Client: Here is the target, an HTH arsR-type domain-containing protein from the DPANN group, possibly one domain of a longer chain: MLAYLEGLVDRKTLAIITALHSKPDQLFHLNSLAQEAKVPVTSTARIIKKLVAKSFAEEIKVGKLSLYKLADNNKNKEIGKLI
And here is the starting binder, a 94-residue minibinder: SEAEEEVFWFSARVALRLLKIARKNGFSEDQEDEILRLIRRFTARLLRRLAASGEELSREVLMRGFERVRRRVRREARRRFGAAAAEEEEEEED

A model of the two together, with the target as the first chain:
Amino acid sequence: MLAYLEGLVDRKTLAIITALHSKPDQLFHLNSLAQEAKVPVTSTARIIKKLVAKSFAEEIKVGKLSLYKLADNNKNKEIGKLI
Amino acid sequence: SEAEEEVFWFSARVALRLLKIARKNGFSEDQEDEILRLIRRFTARLLRRLAASGEELSREVLMRGFERVRRRVRREARRRFGAAAAEEEEEEED
Repeated sequence: MLAYLEGLVDRKTLAIITALHSKPDQLFHLNSLAQEAKVPVTSTARIIKKLVAKSFAEEIKVGKLSLYKLADNNKNKEIGKLI
Repeated sequence: SEAEEEVFWFSARVALRLLKIARKNGFSEDQEDEILRLIRRFTARLLRRLAASGEELSREVLMRGFERVRRRVRREARRRFGAAAAEEEEEEED
């Protein structure tokens, strides 16, 4: 039960989710995602890893660079309708 | 786990809905943070109830449970911050 609660949304996590939804086809690198969401880069790194693990975001590697985008799935389509 | 993903997804959805309404109605950042704390509190209550009942954490069970969380959080926020007569709050009475 507590494990379910530890990952629950906070202000920074919602800001990252909102940033991804604002540009759903954009590939963000870590710094550009941090800028879009107005969240510190270190927090953004922690949050985006969580979002990838929970299928909210997709990681795309181009060489050594990691890029992130909104995952294309039904859950995100439903959230997009509500934002 | 799949259940953990579903709980995260539903909680994010509730938070985004309620914060959108709160921002439209001019709620402060402190009031928004209180809404997020209420979501966590009522989610914990939901999960304890489901564990006690032995119900599986299916999508349908979680969907109904989180709709109750949304309504209870909205009701509690109205009680604490006053019903600043937000039009959209009146449109969502369930």
Where on the target does it sit?

Consultant: Mostly on a patch that mixes greasy and charged side chains. The target offers L5, L14, I17, L51, I79 and L82 as greasy surface, Y4 and F56 as aromatic rings, R11, K50, K54 and K75 as positive charges, and D10 and E78 as negative ones. The binder covers this patch mainly with its first two helices. In helix 1, F8 and W9 lie near the target's F56, while L16 reaches L14 and I83. In helix 2, L36 touches D10, R11 and L14, with the acids E32 and D33 pairing with R11. Everything here, structures and outcomes alike, is a prediction model's reading of the interface and not a laboratory measurement.

Client: Start with helix 2. Rank the mutant with L to E at position 36 against the reference: which binds the target more strongly?

Consultant: The reference, by a wide margin in the prediction. The binder's L36 rests against the target's D10, R11 and L14, and E36 keeps only D10. Nearby, the binder's E29 loses its contacts with R11, and T43 lets go of L5. A likely reason is that a charged side chain is a poor replacement for a greasy one beside L14. The reference keeps L36.

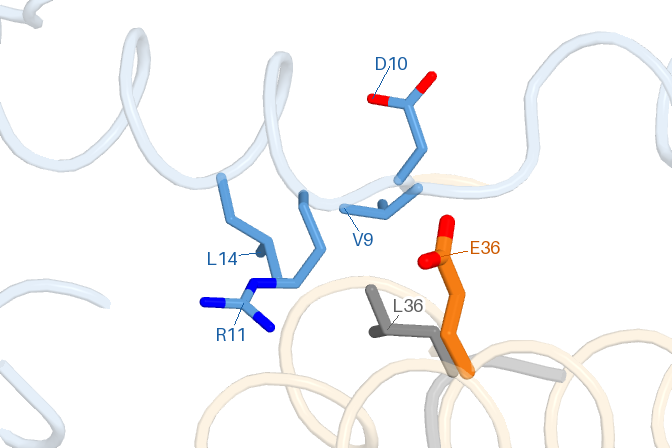
Close-up of L to E at position 36, with the old side chain in gray, the new one in orange and the target's V9, D10, R11 and L14 in blue. In every panel, a dashed line is a polar contact in that particular model; some don't hold up in repeat predictions, and the text doesn't count them.

Client: Now helix 1. How would binding to the target shift if the binder took on W to F at position 9?

Consultant: It would probably strengthen, and the predicted gain is plain. W9 touches the target's F56, K75 and I79. F9 holds all three and adds E78, while the binder's T43 loses L5. The smaller ring may simply fit this spot better, though the contacts change too little to prove it. F9 is carried forward into the reference.

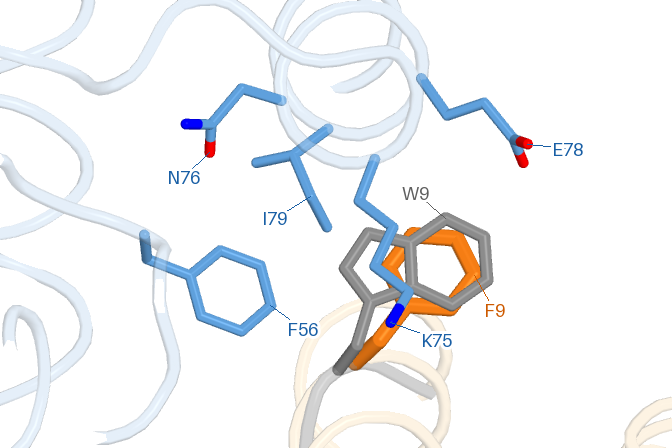
Close-up of W to F at position 9, with the target's F56, K75, N76, E78 and I79.

Client: Is I to V at position 21 favourable or unfavourable for binding?

Consultant: Neither; it is predicted to be neutral. The binder's I21, in helix 1, has no lasting contact with the target, and neither does V21. Trading one greasy side chain for a slightly smaller one away from the interface gives the target nothing new to respond to. The reference keeps I21.

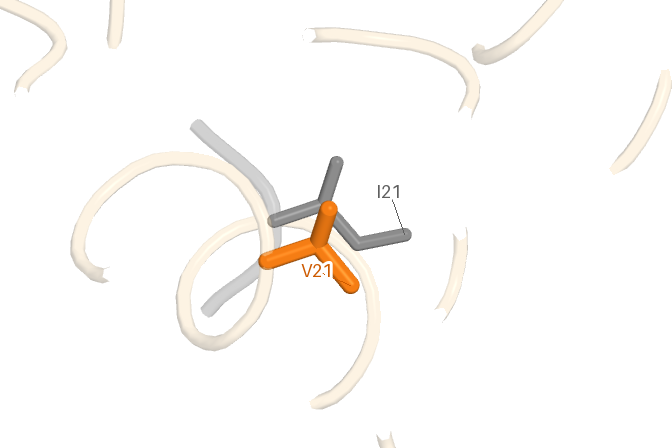
Close-up of I to V at position 21, where no target residue is close enough to be drawn.

Client: Does R to N at position 40 impair binding of this binder to the target?

Consultant: No; binding is expected to stay intact. In helix 2 of the reference, the binder's R40 touches the target's L8, and its side chain hydrogen-bonds to the backbone of V9. N40 still touches L8 but gives up that bond. The shorter side chain seems to keep enough here, so the bond does not look essential in this version of the binder. R40 stays in the reference.

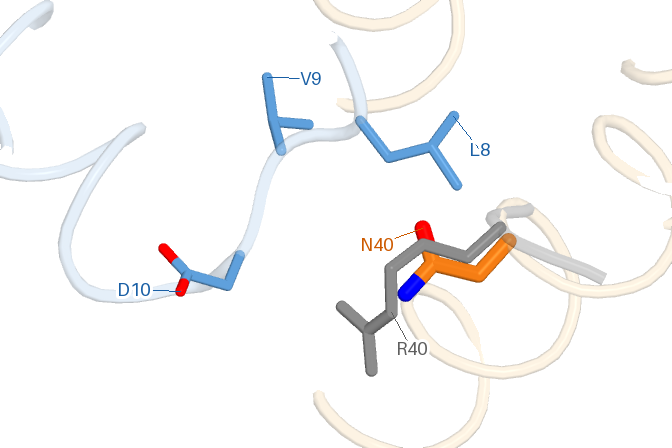
Close-up of R to N at position 40, with the target's L8, V9 and D10.

Client: True or false: L to A at position 16 makes the binder a weaker binder of the target.

Consultant: True, it is predicted to become weaker. From helix 1, the binder's L16 reaches the target's L14, I79, L82 and I83, all greasy. A16 holds only L82. The binder's A44 picks up L5, but F8 loses I17. Alanine is greasy too, so the likely problem is size: it is too small to cover the same surface. L16 remains.

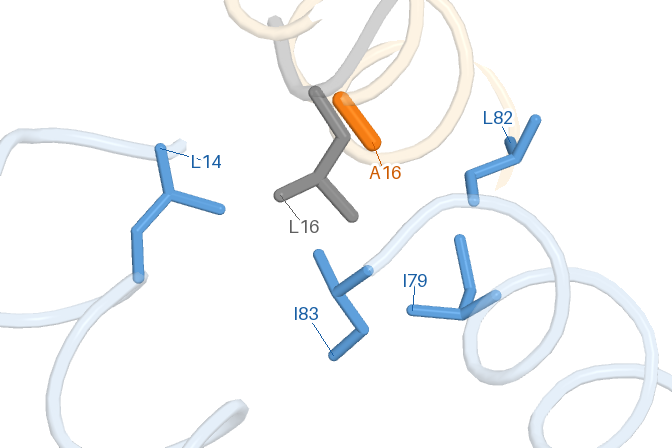
Close-up of L to A at position 16, with the target's L14, I79, L82 and I83.

Client: Back to position 36, this time without adding a charge. Rank the L to N mutant against the reference.

Consultant: The reference is again predicted to bind far more strongly. N36 only grazes the target's R11 and L14, and the contact with D10 is gone. Elsewhere, the binder's R59 loses its salt bridge with the target's E78. Asparagine is polar but uncharged, so charge alone cannot explain the trouble at this position; losing a greasy side chain is the more likely cause. L36 stays.

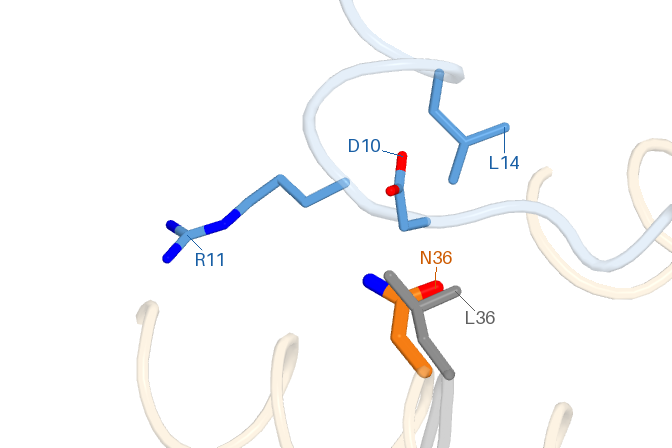
Close-up of L to N at position 36, with the target's D10, R11 and L14.

Client: How would binding shift with F to N at position 9?

Consultant: It would likely weaken, by a plain amount in the prediction. The reference's F9 touches the target's F56, K75, E78 and I79. N9 keeps F56 and K75 but loses the other two, and the binder's L16 also drops I79. A small polar side chain probably cannot replace an aromatic ring beside F56 and I79. The reference keeps F9.

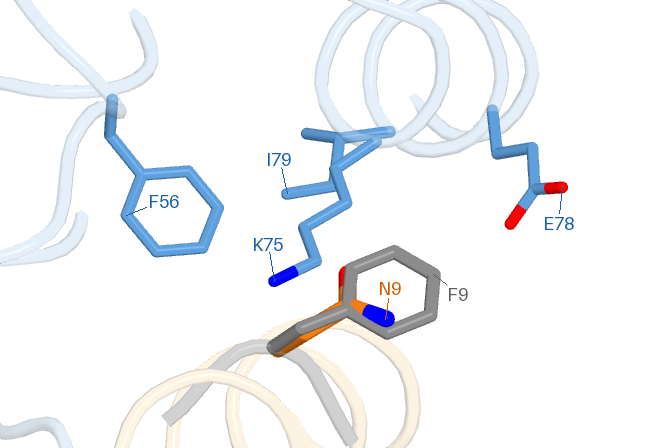
Close-up of F to N at position 9, with the target's F56, K75, E78 and I79.

Client: And its neighbour: is F to S at position 8 favourable or unfavourable?

Consultant: Neither; it is modelled as neutral, which the contacts do not readily explain. The binder's F8 touches seven target residues: G7, V9, T13, I17, L51, K54 and F56. S8 keeps K54, now with a hydrogen bond, and adds L8. Around it, the binder's A12, A15 and K20 gain contacts while A3, E4 and E5 lose some. Those gains may offset the losses, but that is only a possibility. F8 stays for now.

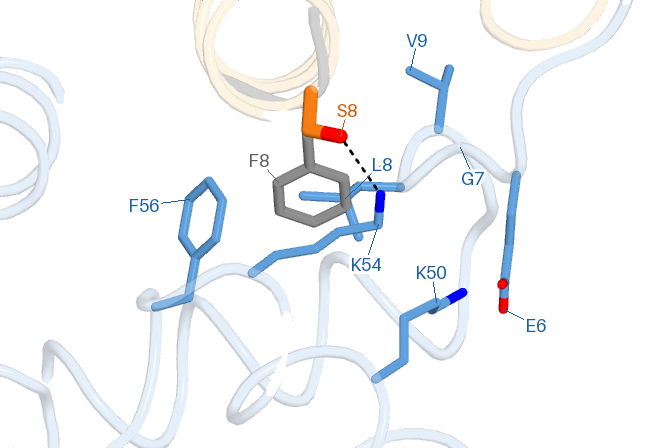
Close-up of F to S at position 8, with the target's E6, G7, L8, V9, K50, K54 and F56.

Client: Does F to Y at position 9 impair binding?

Consultant: No; binding is predicted to be left intact. Y9 touches the same four target residues as F9: F56, K75, E78 and I79. The binder's R13 and R59 both lose salt bridges with E78, and L16 loses I79, yet the outcome barely moves. Keeping an aromatic ring at position 9 probably matters more than the added hydroxyl. With no gain to show, Y9 is not adopted.

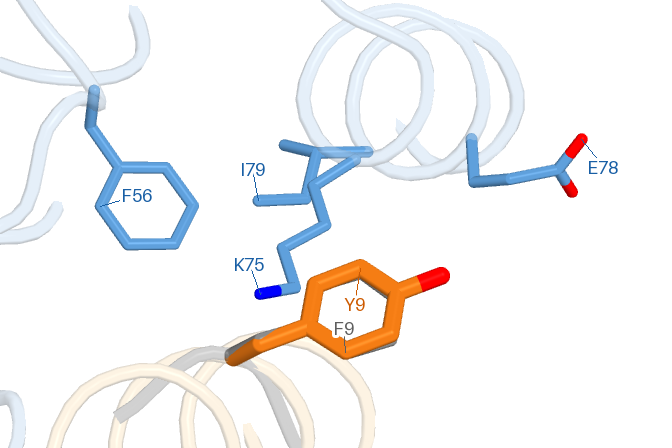
Close-up of F to Y at position 9, with the target's F56, K75, E78 and I79.

Client: True or false: D to E at position 33 makes it a weaker binder of the target.

Consultant: False; its predicted binding barely shifts. In helix 2, the binder's D33 forms a salt bridge with the target's R11. E33 forms one too, and also lies against R11. Both side chains carry a negative charge, which is probably what counts beside an arginine. The reference keeps D33.

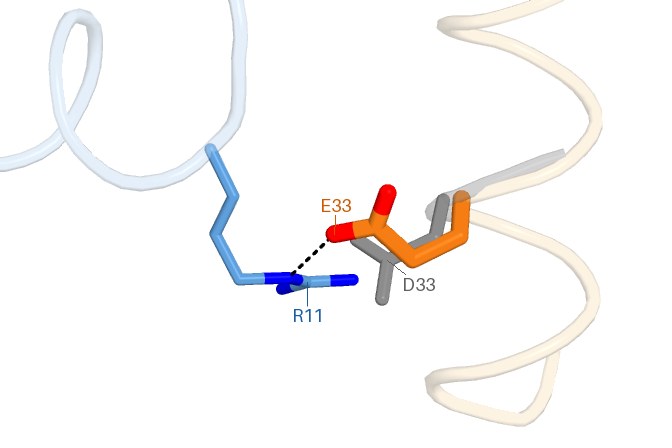
Close-up of D to E at position 33, with the target's R11.

Client: Rank R to M at position 17 against the reference: which binds more strongly?

Consultant: Neither; the prediction has them equivalent. From helix 1, the binder's R17 touches the target's L82, and M17 does the same. R17 makes no salt bridge with the target, so removing its charge probably costs little. R17 is retained.

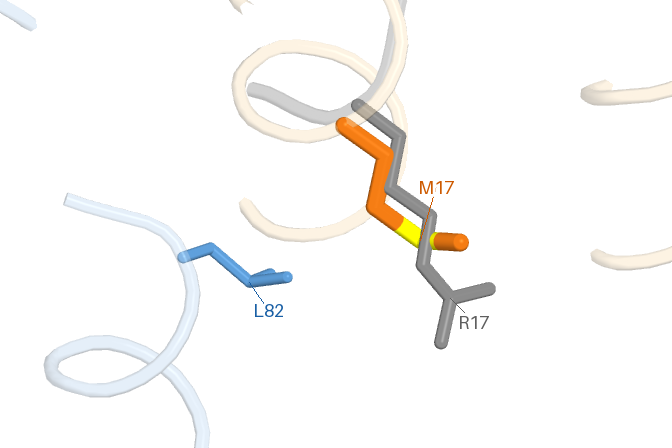
Close-up of R to M at position 17, with the target's L82.

Client: Position 36 once more. How would binding shift with L to D?

Consultant: It would likely weaken, and the predicted drop is large. D36 only grazes the target's V9, D10 and R11, and contact with L14 disappears. The binder's E29 gains a salt bridge with R11, but that does not rescue the mutant. Meanwhile F8 loses G7 and R40 loses L8. As with E and N, a polar side chain probably cannot do the greasy work of leucine. L36 holds its place.

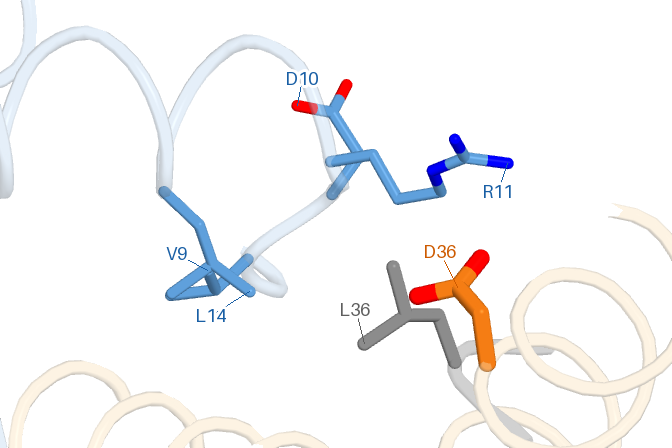
Close-up of L to D at position 36, with the target's V9, D10, R11 and L14.

Client: Is A to D at position 44 favourable or unfavourable for binding?

Consultant: Neither; it is computed as neutral. The binder's A44, in helix 2, makes only slight contact with the target's L5, and D44 makes a firmer one. A charged side chain gains little from a greasy neighbour, which may be why the extra contact brings no benefit. A44 stays in the reference.

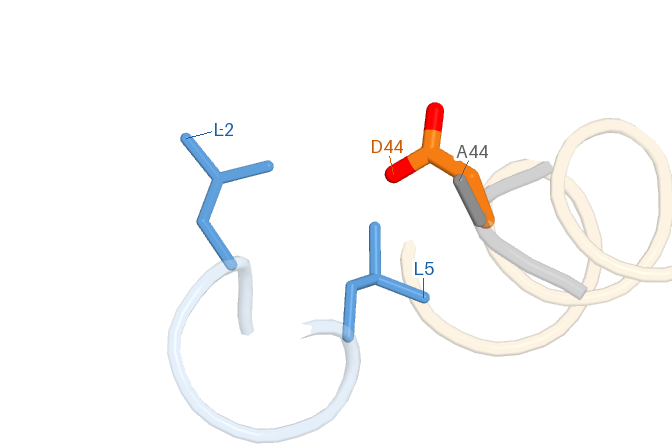
Close-up of A to D at position 44, with the target's L2 and L5.

Client: Does F to M at position 8 impair binding of this binder to the target?

Consultant: No, it is predicted to improve binding, by a plain amount. M8 keeps the target's G7, L51, K54 and F56, gives up V9, T13 and I17, and adds K50. Beside it, the binder's E4 now touches A3 and forms a salt bridge with K54. Methionine is still greasy but has no ring, and that new charge pair may be part of the gain. M8 joins F9 in the reference.

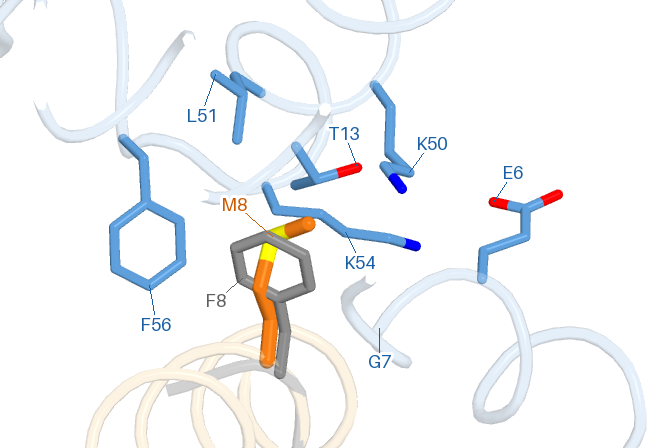
Close-up of F to M at position 8, with the target's E6, G7, T13, K50, L51, K54 and F56.

Client: True or false: S to A at position 53 makes the binder a weaker binder of the target.

Consultant: False; the prediction shows hardly any shift. The binder's S53 lies in helix 2 without a lasting contact to the target, and A53 is no different. So small a change away from the interface probably has little to act on. S53 stays.

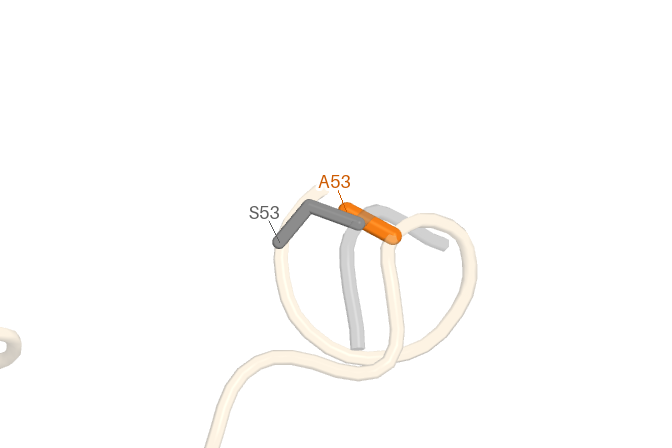
Close-up of S to A at position 53, where no target residue is close enough to be drawn.

Client: Try R to N at position 40 again, now that the reference carries M8. Which binds more strongly?

Consultant: This time the reference is predicted to bind more strongly. R40 touches the target's L8 and hydrogen-bonds through its side chain to the backbone of V9. N40 touches V9 but loses both that bond and L8. The binder's A3 loses Y4, and E4 loses A3 and Y4. The same bond was lost in the earlier background without a penalty, so it cannot be the whole story; the effect appears to depend on the rest of the binder. R40 stays.

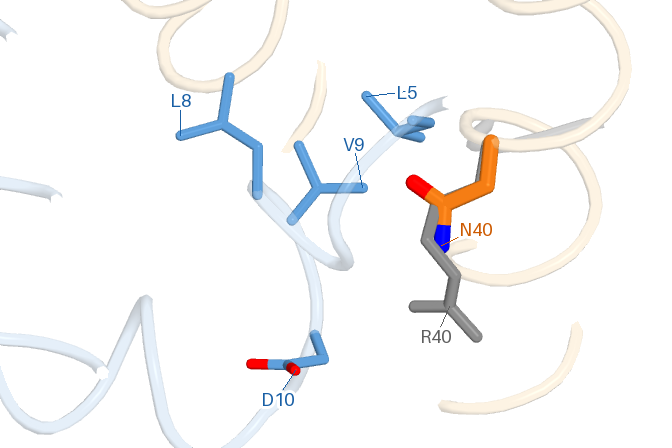
Close-up of R to N at position 40 in the M8 background, with the target's L5, L8, V9 and D10.

Client: How would binding shift with R to K at position 13?

Consultant: It would probably not shift, according to the prediction. In helix 1, the binder's R13 pairs with the target's E78 and touches L82. K13 does both as well, which fits one positive charge replacing another. The binder's L16 loses I79, with no visible cost. R13 is kept.

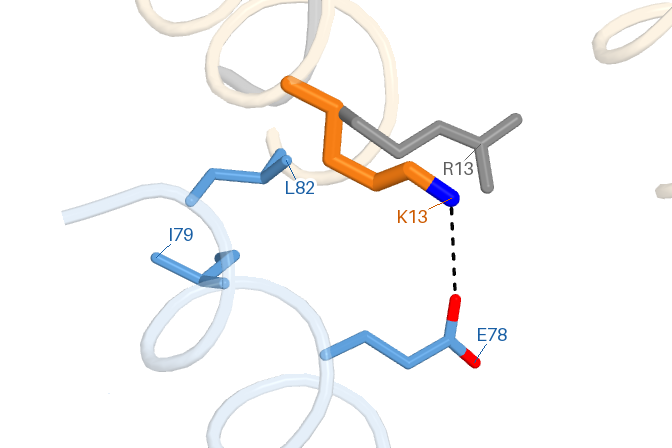
Close-up of R to K at position 13, with the target's E78, I79 and L82.

Client: Then remove the charge there altogether. Is R to M at position 13 favourable or unfavourable?

Consultant: Neither; it too is predicted to be neutral. M13 loses the salt bridge with the target's E78 but still touches E78 and L82, and adds I79. Greasy contact probably makes up for the lost charge pair. The reference still has R13.

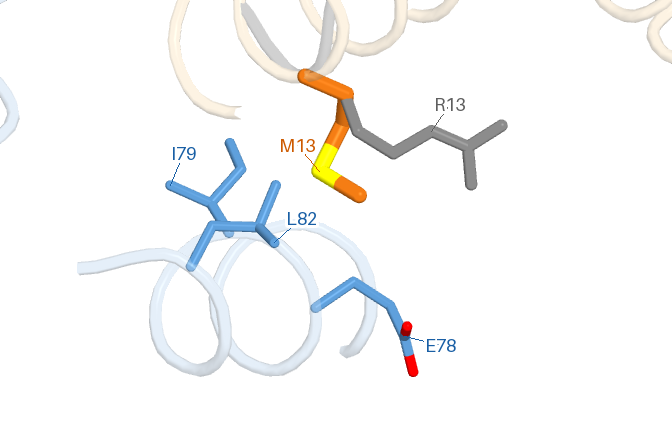
Close-up of R to M at position 13, with the target's E78, I79 and L82.

Client: Does E to F at position 4 impair binding?

Consultant: Yes, binding is predicted to be badly impaired. The reference's E4, near the start of helix 1, touches the target's A3, Y4 and K54 and forms a salt bridge with K54. F4 keeps A3 and Y4 but loses K54 entirely, and the binder's E5 loses its hydrogen bond to S55. Phenylalanine has no charge to offer a lysine, which is the likeliest reason. E4 stays.

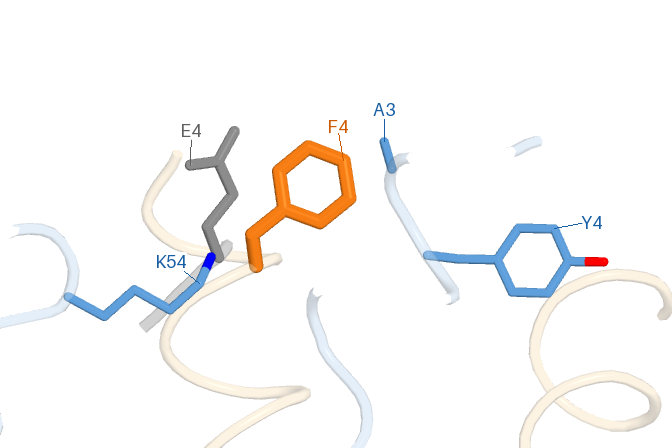
Close-up of E to F at position 4, with the target's A3, Y4 and K54.

Client: Which design does that leave as the best?

Consultant: The one with W to F at position 9 and F to M at position 8, predicted to bind far more strongly than the starting design. Its sequence is: SEAEEEVMFFSARVALRLLKIARKNGFSEDQEDEILRLIRRFTARLLRRLAASGEELSREVLMRGFERVRRRVRREARRRFGAAAAEEEEEEED

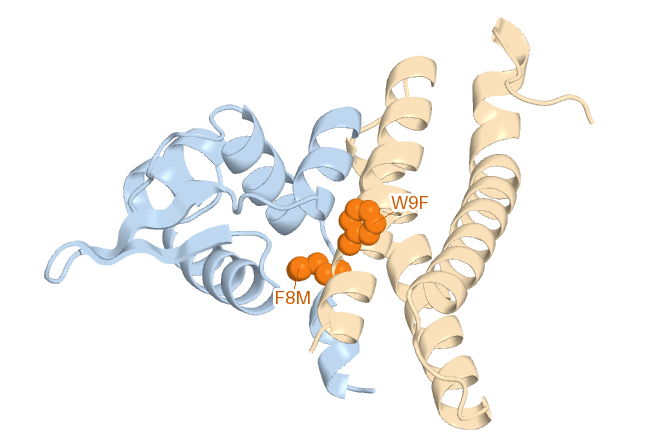
The whole final complex, with the target in pale blue, the binder in pale orange and the side chains that differ from the start as orange spheres.

Client: So what does this target want from a binder?

Consultant: The predictions favor greasy side chains at a few key positions, with charges placed around them. Position 36 is the clearest case: leucine suits the surface around the target's D10, R11 and L14, while E, N and D all bring a large predicted loss. Position 16 favors a bulky greasy residue against L14, I79, L82 and I83, since alanine falls short.

Position 9 wants an aromatic ring beside F56 and I79. F is predicted to beat W, Y matches F, and N is worse. Position 8 is less strict: M is the best of those tried, but S equals F, so contact count alone is a poor guide there.

For charge, the predictions favor keeping E4 near K54, at least over phenylalanine, and an acid at position 33 facing R11, where D and E do equally well. The acids E6, facing K75, and E32, facing R11, look sensible on the same grounds, but no substitution tests them. R40 is the safer choice in the final background, although N was tolerated earlier.

Other positions leave more freedom. Position 13 accepts R, K or M, position 17 accepts R or M, and position 44 accepts A or D. The changes tried at 21 and 53, away from the target, do nothing noticeable. The main things to avoid are polar side chains at 36, a shrunken one at 16, and the loss of the ring at 9 or of the acid at 4. Whether any of these designs really binds remains unknown.